# Design review of a nanobody against a Weissella IrrE N-terminal-like domain-containing protein

The nanobody covered a patch of strands and adjoining loops on its target, an IrrE N-terminal-like domain-containing protein from Weissella. This surface mixed aromatic and aliphatic side chains with several acidic ones. All structures were computed, and every statement about binding came from a prediction of the interface, not from an experiment.

Target sequence: MIPNNLEEVEALLDMKIYQAGIQLFEDEWESDDPDVAFRTNDDEYLIIMNTNFKTPYTRVHRKAHEFSHTLYSDIQHGEAYHFSPYLRNKDEVVANHGGIKILTEIIYHEMPLEERDWMKFMDVMNLPIEYESIVQECVRTA

Starting nanobody: QVQLVESGGGLVQAGGSLRLSCAASGSIAKFIFTGWYRQAPGKQRELVAAILRGGTINYADSVKGRFTLSRDNAKNTVYLQMNSLKPEDTAVYYCNVMNKREYWGQGTQVTVSS

Computed backbone of the complex, before any changes:
């Protein structure tokens, strides 16, 4: 069963980020600018979560999205990518898909297919309808 | 372009103190990340301490309690106060800032003798 408590999912996500050698920070900015993923010139990655970022998306989704940028996006050395939920930009489509894939693997990898509830995932993660096809695919293949 | 000028390095006996400075040519208050890295010979560059845009400060475990990072926005300068220095703190220390792009200083040598 998908947990209603996202704290355990976020703890497992944080573990994966740590194991990937990525530095994860929280910071409260004066603005509501989106979270950011950054690639240093030494080929290291940073994720900074802005606690003042006002968005309907869950914190765990936002974090998985930024982690997905470090894994699947072609971030240029010394550049930053910011969180974006839109599915029109190539890099954001990759990051959104990768983020959902990461989360569904954490939740469902040992769960039988008949027990996997993609609609519950959508609800718990507060995801809009445009995510349905991505979520269905990621839940099925987790 | 952002220019960073580091100062304050040198030779010091174990147990001593040094204060590193990093002066920036632009407004330091708006950088997403401002930090000090160090690199000892034959080792990878490692993060020592960082101050984030919102003022959150992080330290490497190896320096926590001994080093203090501070920021003076009026002078566009970041300081690293290094106390209780140990020989293993010997390294080149680099100032680093990030906004849309990453910038590095030239490095300043810190040598701690036993």
């Amino acid at each position: 069963m998908i947990p209603n408590n996202l704290e355990e999912v976020e703890a497992l996500l944080d573990m994966k980020i740590y194991q990937a050698g990525i530095q994860l920070f929280e910071d409260e900015w004066e603005s509501d600018d989106p979270d950011v993923a950054f690639r240093t010139n030494d080929d290291e990655y940073l994720i900074i979560m802005n606690t003042n970022f006002k968005t309907p998306y869950t914190r765990v989704h936002r974090k998985a999205h930024e982690f997905s940028h470090t894994l699947y996006s072609d971030i240029q050395h010394g550049e930053a990518y910011h969180f974006s939920p839109y599915l029109r930009n190539k890099d954001e489509v990759v990051a959104n898909h990768g983020g959902i894939k990461i989360l569904t693997e954490i939740i469902y990898h040992e769960m039988p297919l008949e027990e996997r509830d993609w609609m519950k995932f959508m609800d718990v993660m507060n995801l809009p309808i445009e995510y349905e096809s991505i979520v269905q695919e990621c839940v099925r293949t987790a | 372009q952002v220019q960073l000028v580091e100062s304050g390095g040198g030779l010091v006996q174990a147990g001593g103190s040094l204060r590193l400075s990093c002066a920036a040519s632009g407004s330091i208050a708006k950088f997403i990340f401002t930090g000090w890295y160090r690199q000892a010979p034959g080792k990878q560059r490692e993060l020592v301490a960082a101050i984030l845009r919102g003022g959150t400060i992080n330290y490497a475990d190896s320096v926590k309690g001994r080093f203090t990072l501070s920021r003076d926005n009026a002078k566009n300068t970041v300081y690293l106060q290094m106390n209780s220095l140990k020989p293993e703190d010997t390294a080149v220390y680099y100032c680093n800032v990030m906004n849309k792009r990453e910038y590095w200083g030239q490095g300043t040598q810190v040598t701690v003798s036993s």

Residues are numbered sequentially along each chain, not by an antibody scheme, and all mutations were in the binder. In the starting model, CDR2 lay along the target from Phe25 to Asp33, and CDR1 touched target Phe25, Trp29 and Leu46. CDR3 covered the area around target Phe38, Thr40 and Asn41, while framework Arg45 formed a salt bridge with target Asp42. Each variant was made from, and compared with, the best design so far, called the parent.

(1) Ile32Leu and Gly54Tyr changed a CDR1 residue that rested on target Trp29 and a CDR2 residue whose backbone hydrogen-bonded to target Asp27. The calculation strongly disfavored the pair. No reliable pose emerged, so there were no new contacts to read, and this variant alone could not separate the two mutations.

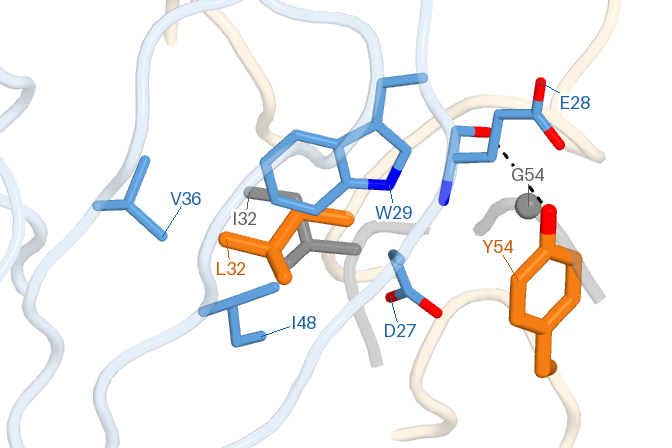
Ile32Leu and Gly54Tyr, with old side chains in gray, new ones in orange, and target residues including Asp27, Trp29 and Val36 in blue. Here and below, any dashes link polar atoms that lie close in one sampled model; the description keeps to bonds found in a majority of the models.

(2) Arg53Glu reversed a charge in CDR2. The arginine had lain against target Trp29, formed salt bridges with Glu30 and Asp33, and hydrogen-bonded to Ser31 and, through its backbone, Asp27. Computed binding went down, and the binder could not be placed with confidence. The loss of a long, positive side chain beside this acidic loop was a plausible cause.

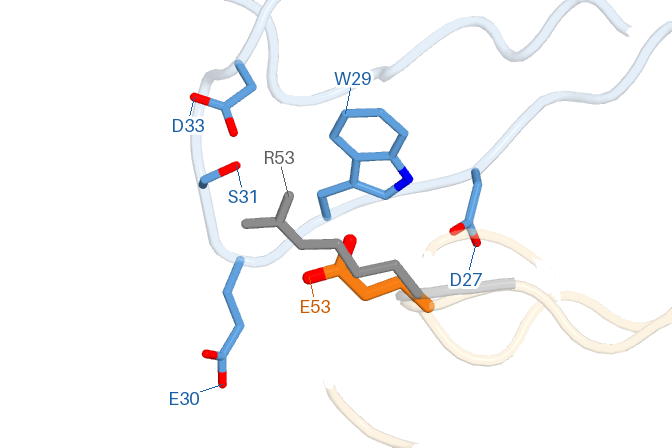
Arg53Glu with target Asp27, Trp29, Glu30, Ser31 and Asp33.

(3) Ile32Asn put a polar amide where isoleucine had met target Trp29, and came with Gly54Tyr at the backbone contact to target Asp27. This variant was heavily disfavored and gave no dependable pose. It shared Gly54Tyr with variant 1, which cast suspicion on the tyrosine without isolating it.

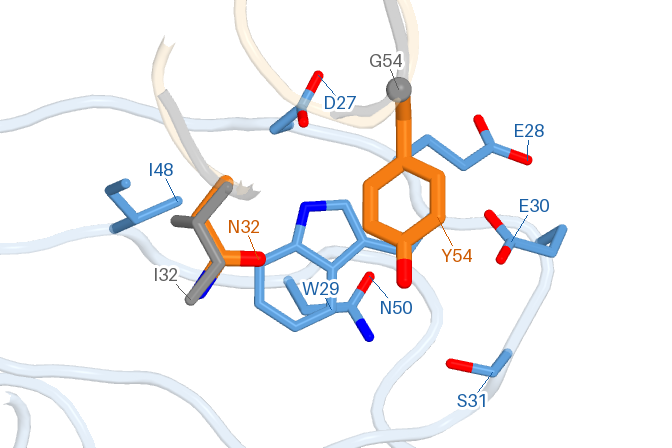
Gly54Tyr and Ile32Asn laid onto the parent's pose, near target Asp27, Glu28, Trp29 and Ile48.

(4) Leu52Pro was combined with Arg101Lys. Binder Leu52 had packed against target Phe25 and Asp27, whereas Arg101 in CDR3 only grazed target Phe38 and Gly78. Computed binding fell sharply, leaving the pose uncertain. Proline has no backbone NH and restricts the chain, so it may have distorted CDR2, although it was not tested alone.

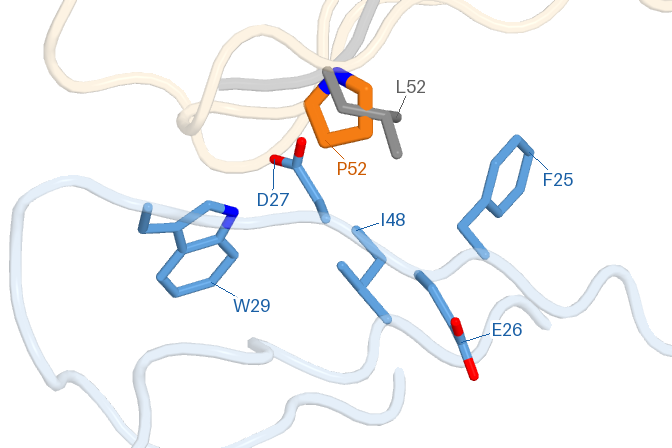
Leu52Pro with target Phe25, Glu26, Asp27 and Trp29.

(5) Ile32Leu was made by itself, at the CDR1 contact with target Trp29. The calculation favored it, and it became the parent. The leucine kept Trp29 and also reached target Val36, while binder Glu102 lost a backbone hydrogen bond to target Gly78. Moving the side-chain branch one carbon outward probably fitted this hydrophobic patch better. The result also pointed to Gly54Tyr as the liability in variant 1.

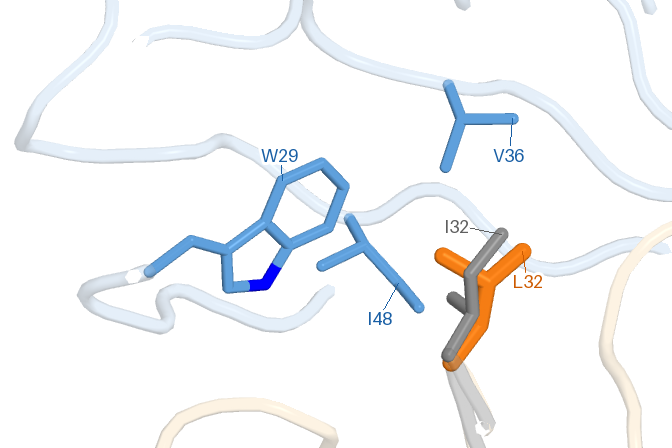
Ile32Leu with target Trp29, Val36 and Ile48.

(6) Lys100Thr shortened a CDR3 residue that had only brushed target Phe38, Gly78, Glu79 and Ala80. Computed binding was essentially unchanged, and the parent was kept. Threonine stayed in faint contact with the last three, suggesting that neither side chain contributed much.

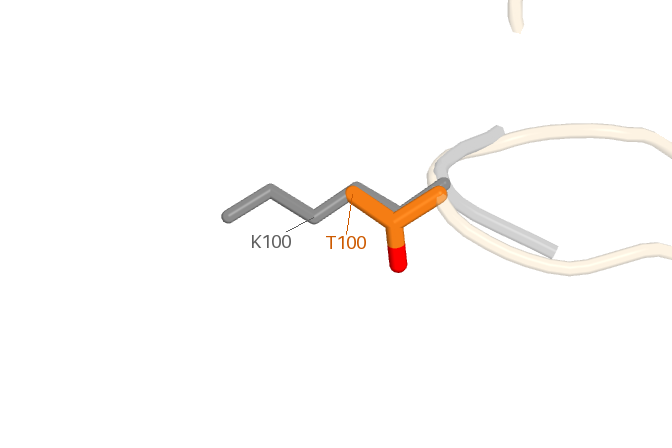
Lys100Thr, with no target residue close enough to be drawn.

(7) Gly54Asn added a side chain where the CDR2 backbone bonded to target Asp27. Computed binding dropped steeply, and no trustworthy pose was found. Glycine fits tight spaces and adopts backbone angles that are difficult for most residues, and either property could have mattered here.

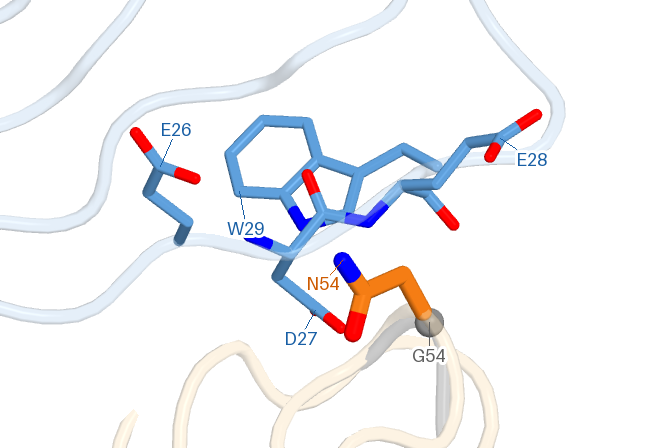
Gly54Asn laid onto the parent's pose, beside target Glu26, Asp27, Glu28 and Trp29.

(8) Arg53Thr replaced the arginine that, in this parent, touched target Asp27 and Trp29, hydrogen-bonded to Ser31 and paired with Asp33. The calculation disfavored it by a wide margin. Threonine retained the backbone bond to Asp27 and the packing on Trp29 but lost the other two contacts, presumably because it was short and uncharged.

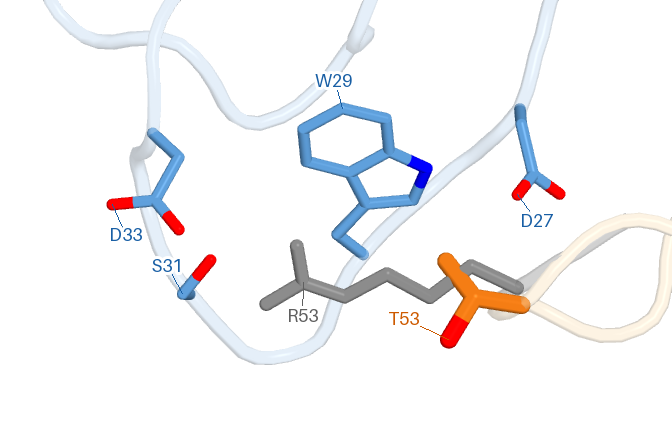
Arg53Thr with target Asp27, Trp29, Ser31 and Asp33.

(9) Arg53Tyr put an aromatic ring in place of the same arginine, with its contacts to target Asp27, Trp29, Ser31 and Asp33. The result was a large fall in computed binding. Like threonine, tyrosine kept only Asp27 and Trp29, so bulk seemed no substitute for arginine's polar tip. Charge alone did not explain the series, however, since glutamate had cost less against the earlier parent.

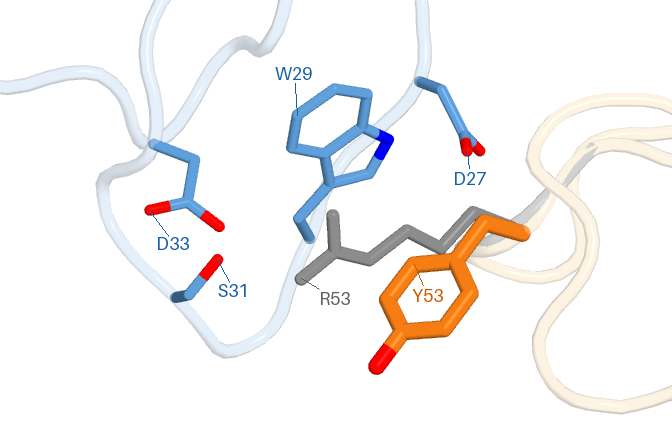
Arg53Tyr with target Asp27, Trp29, Ser31 and Asp33.

(10) Thr56Gly and Lys100Arg were made together. Thr56 in CDR2 had hydrogen-bonded to target Asp27 through both backbone and side chain, while Lys100 sat loosely near target Phe38 and Gly78 to Ala80. The combination was strongly disfavored, with no reliable pose. Removing the threonine hydroxyl and loosening CDR2 seemed a likelier cause than the conservative CDR3 mutation, but the two were not separated.

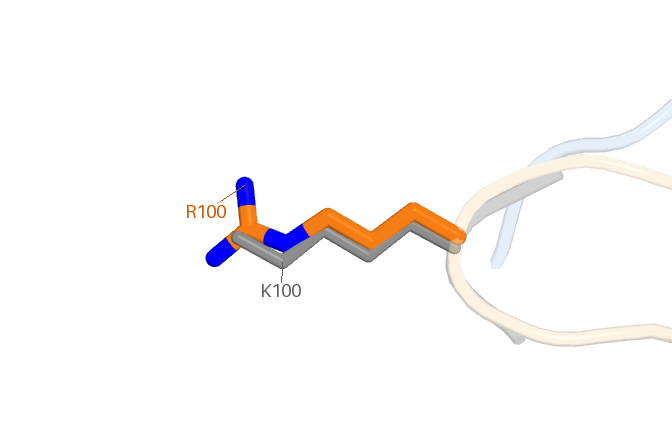
Lys100Arg, with no target residue near enough to be shown.

(11) Met98Lys introduced a charge at a CDR3 position that lay against target Phe38 and Leu46. Computed binding went up, and this variant, which also carried Leu32, became the parent. Lysine touched the same two residues, so the contacts did not explain the gain. Its hydrocarbon stem may have stood in for methionine while its amine suited the acidic surroundings.

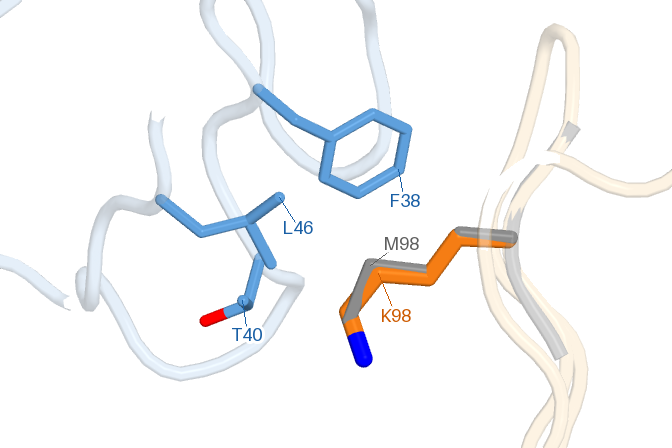
Met98Lys with target Phe38, Thr40 and Leu46.

(12) Thr56Asn and Glu102Tyr altered two loops at once. Binder Thr56 had bonded to target Asp27, and Glu102 in CDR3 had packed against target Phe38, Thr40 and Asn41, with a hydrogen bond to the Asn41 backbone. Computed binding went far down, and the model gave no credible placement. Either mutation could have broken hydrogen bonds, so neither could be singled out.

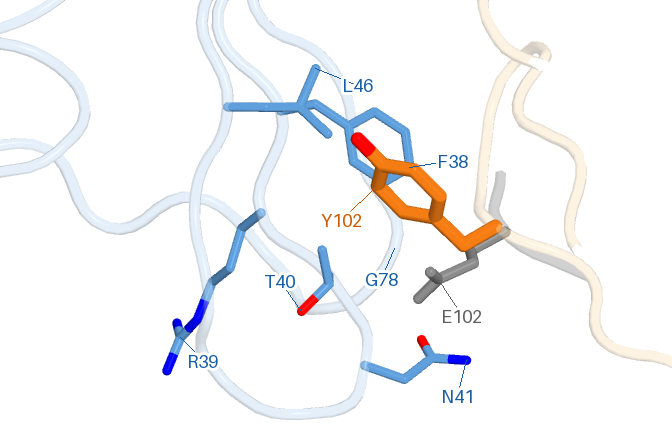
Glu102Tyr laid onto the parent's pose, near target Phe38, Thr40, Asn41 and Gly78.

(13) Gly54Asp and Asn58Val both lay in CDR2, where the glycine had bonded to target Asp27 and the asparagine had rested on target Phe25. The calculation heavily disfavored them, and the pose was unresolved. In light of variant 7, losing the glycine could have been enough, and a carboxylate near Asp27 may have added repulsion. The valine's effect remained unknown.

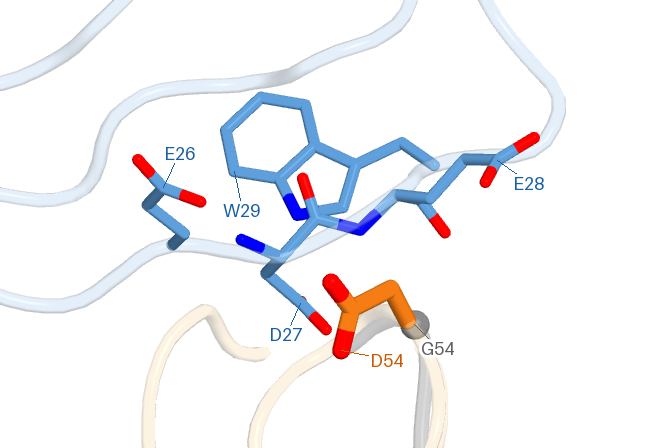
Gly54Asp laid onto the parent's pose, beside target Glu26, Asp27, Glu28 and Trp29.

(14) Leu32Arg placed a long, charged side chain where leucine had packed on target Trp29 and Val36. Computed binding declined. Arginine kept Trp29 but lost Val36, which suggested that the patch preferred a compact hydrophobic residue. New contacts elsewhere did not compensate: binder Phe33 met target Leu46, binder Glu102 met target Gly78, and binder Lys100 made a backbone hydrogen bond with target Ala80.

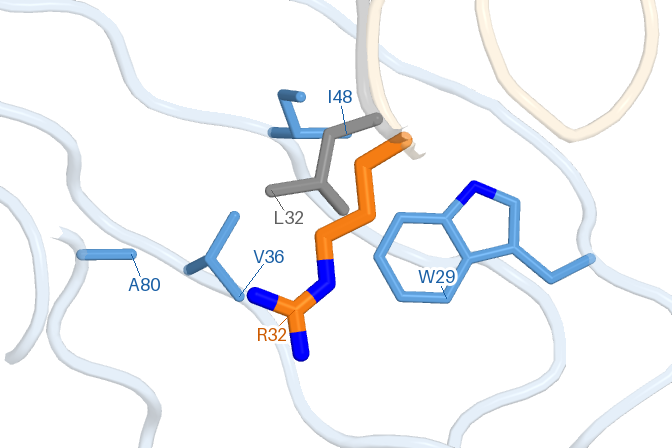
Leu32Arg with target Trp29, Val36, Ile48 and Ala80.

(15) Arg101Lys exchanged one basic residue for another at a glancing contact with target Phe38 and Gly78. The calculation showed no clear preference, so the parent stayed. Lysine lightly touched those residues and target Glu79. Binder Thr56 gained a hydrogen bond to the backbone of target Glu26, while binder Arg45 lost its salt bridge to target Asp42. This neutral result implicated Leu52Pro in variant 4.

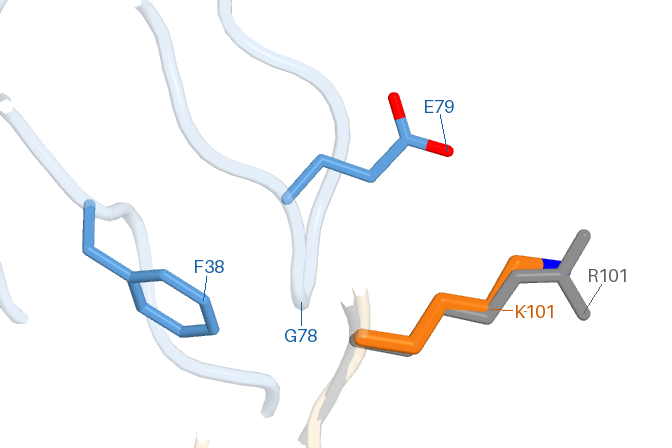
Arg101Lys with target Phe38, Gly78 and Glu79.

(16) Gly54Asn, at the backbone contact with target Asp27, was now made in the parent carrying Lys98. It was strongly disfavored, again without a dependable pose. The change in CDR3 had apparently done nothing to relax the preference for glycine in CDR2.

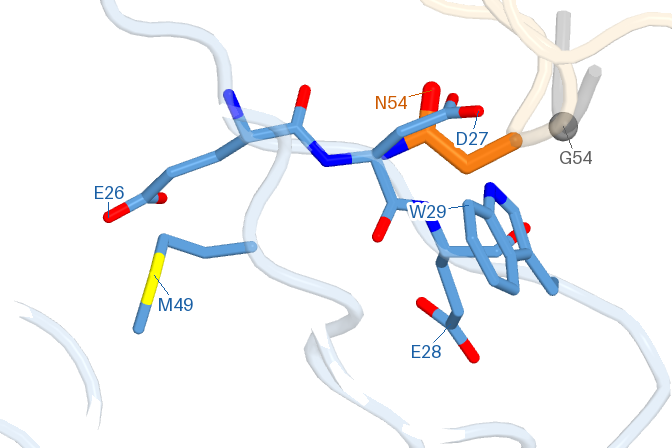
Gly54Asn laid onto the parent's pose, with target Glu26, Asp27, Trp29 and Met49.

(17) Asn99Glu and Glu102Ala moved a negative charge within CDR3. Asn99 had skimmed target Phe38 and Ala80, while Glu102 had contacted target Phe38, Thr40 and Asn41. Computed binding rose, and both mutations were carried forward. Glu99 made no lasting target contact, and Ala102 packed on Thr40 and bonded to Asn41 through its own backbone. Binder Leu32, Thr56 and Lys98 gained packing on target Phe38, Asp27 and Thr40, respectively. Meanwhile binder Arg45 lost its salt bridge to target Asp42, and binder Arg53 lost its links to target Ser31 and Asp33. The small alanine may have let the binder settle closer to the strands, but neither mutation was tested alone.

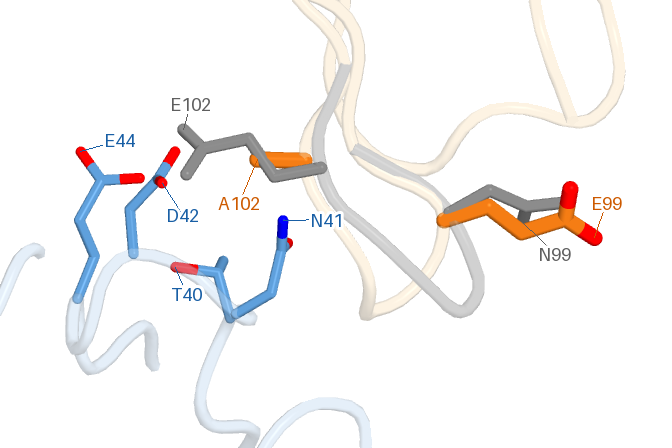
Glu102Ala and Asn99Glu, with the old binder laid onto the new pose, near target Thr40, Asn41, Asp42 and Glu44.

Variant 17 was the best design overall, carrying Ile32Leu, Met98Lys, Asn99Glu and Glu102Ala. The calculation favored it greatly over the starting nanobody, and its interface was predicted with confidence.

Final nanobody: QVQLVESGGGLVQAGGSLRLSCAASGSIAKFLFTGWYRQAPGKQRELVAAILRGGTINYADSVKGRFTLSRDNAKNTVYLQMNSLKPEDTAVYYCNVKEKRAYWGQGTQVTVSS

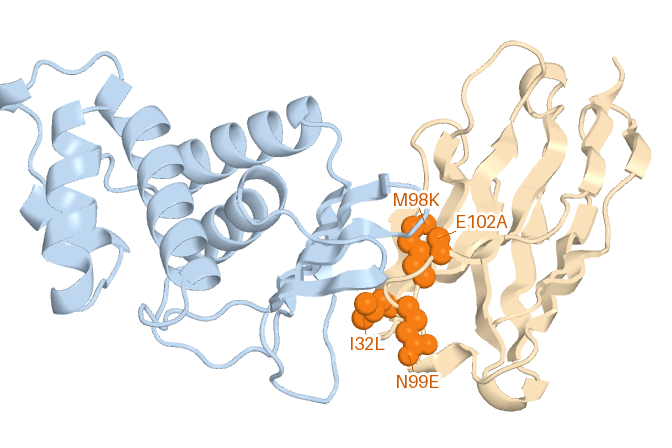
The final complex, with the target in pale blue, the binder in pale orange and the side chains that differ from the start as orange spheres.

The predictions favored a binder that kept its CDR2 intact around target Asp27, which was hydrogen-bonded by the backbones of binder Arg53, Gly54 and Thr56 and by the Thr56 side chain. Arginine was preferred at position 53, although its polar contacts with the target loop were absent from the final model, leaving the reason uncertain. Nearby, binder Phe33, Leu47, Leu52 and Asn58 covered target Phe25. Leucine was the best residue tried at position 32, where it finished against target Trp29 and Phe38.

In CDR3, the predictions favored lysine at position 98, whose stem finally lay on target Phe38, Thr40 and Leu46 while its amine paired with target Glu44. They also favored a small alanine at 102 together with glutamate at 99, whereas positions 100 and 101 each tolerated the mutation tried there alone. Framework Tyr37 and Trp104 added hydrogen bonds to target Gln23 and Asp42, respectively. By these calculations, the changes to avoid were replacing binder Gly54 or Arg53 and putting arginine at 32. Proline at 52 and replacement of Thr56 also looked unfavorable, on the weaker evidence of paired mutations.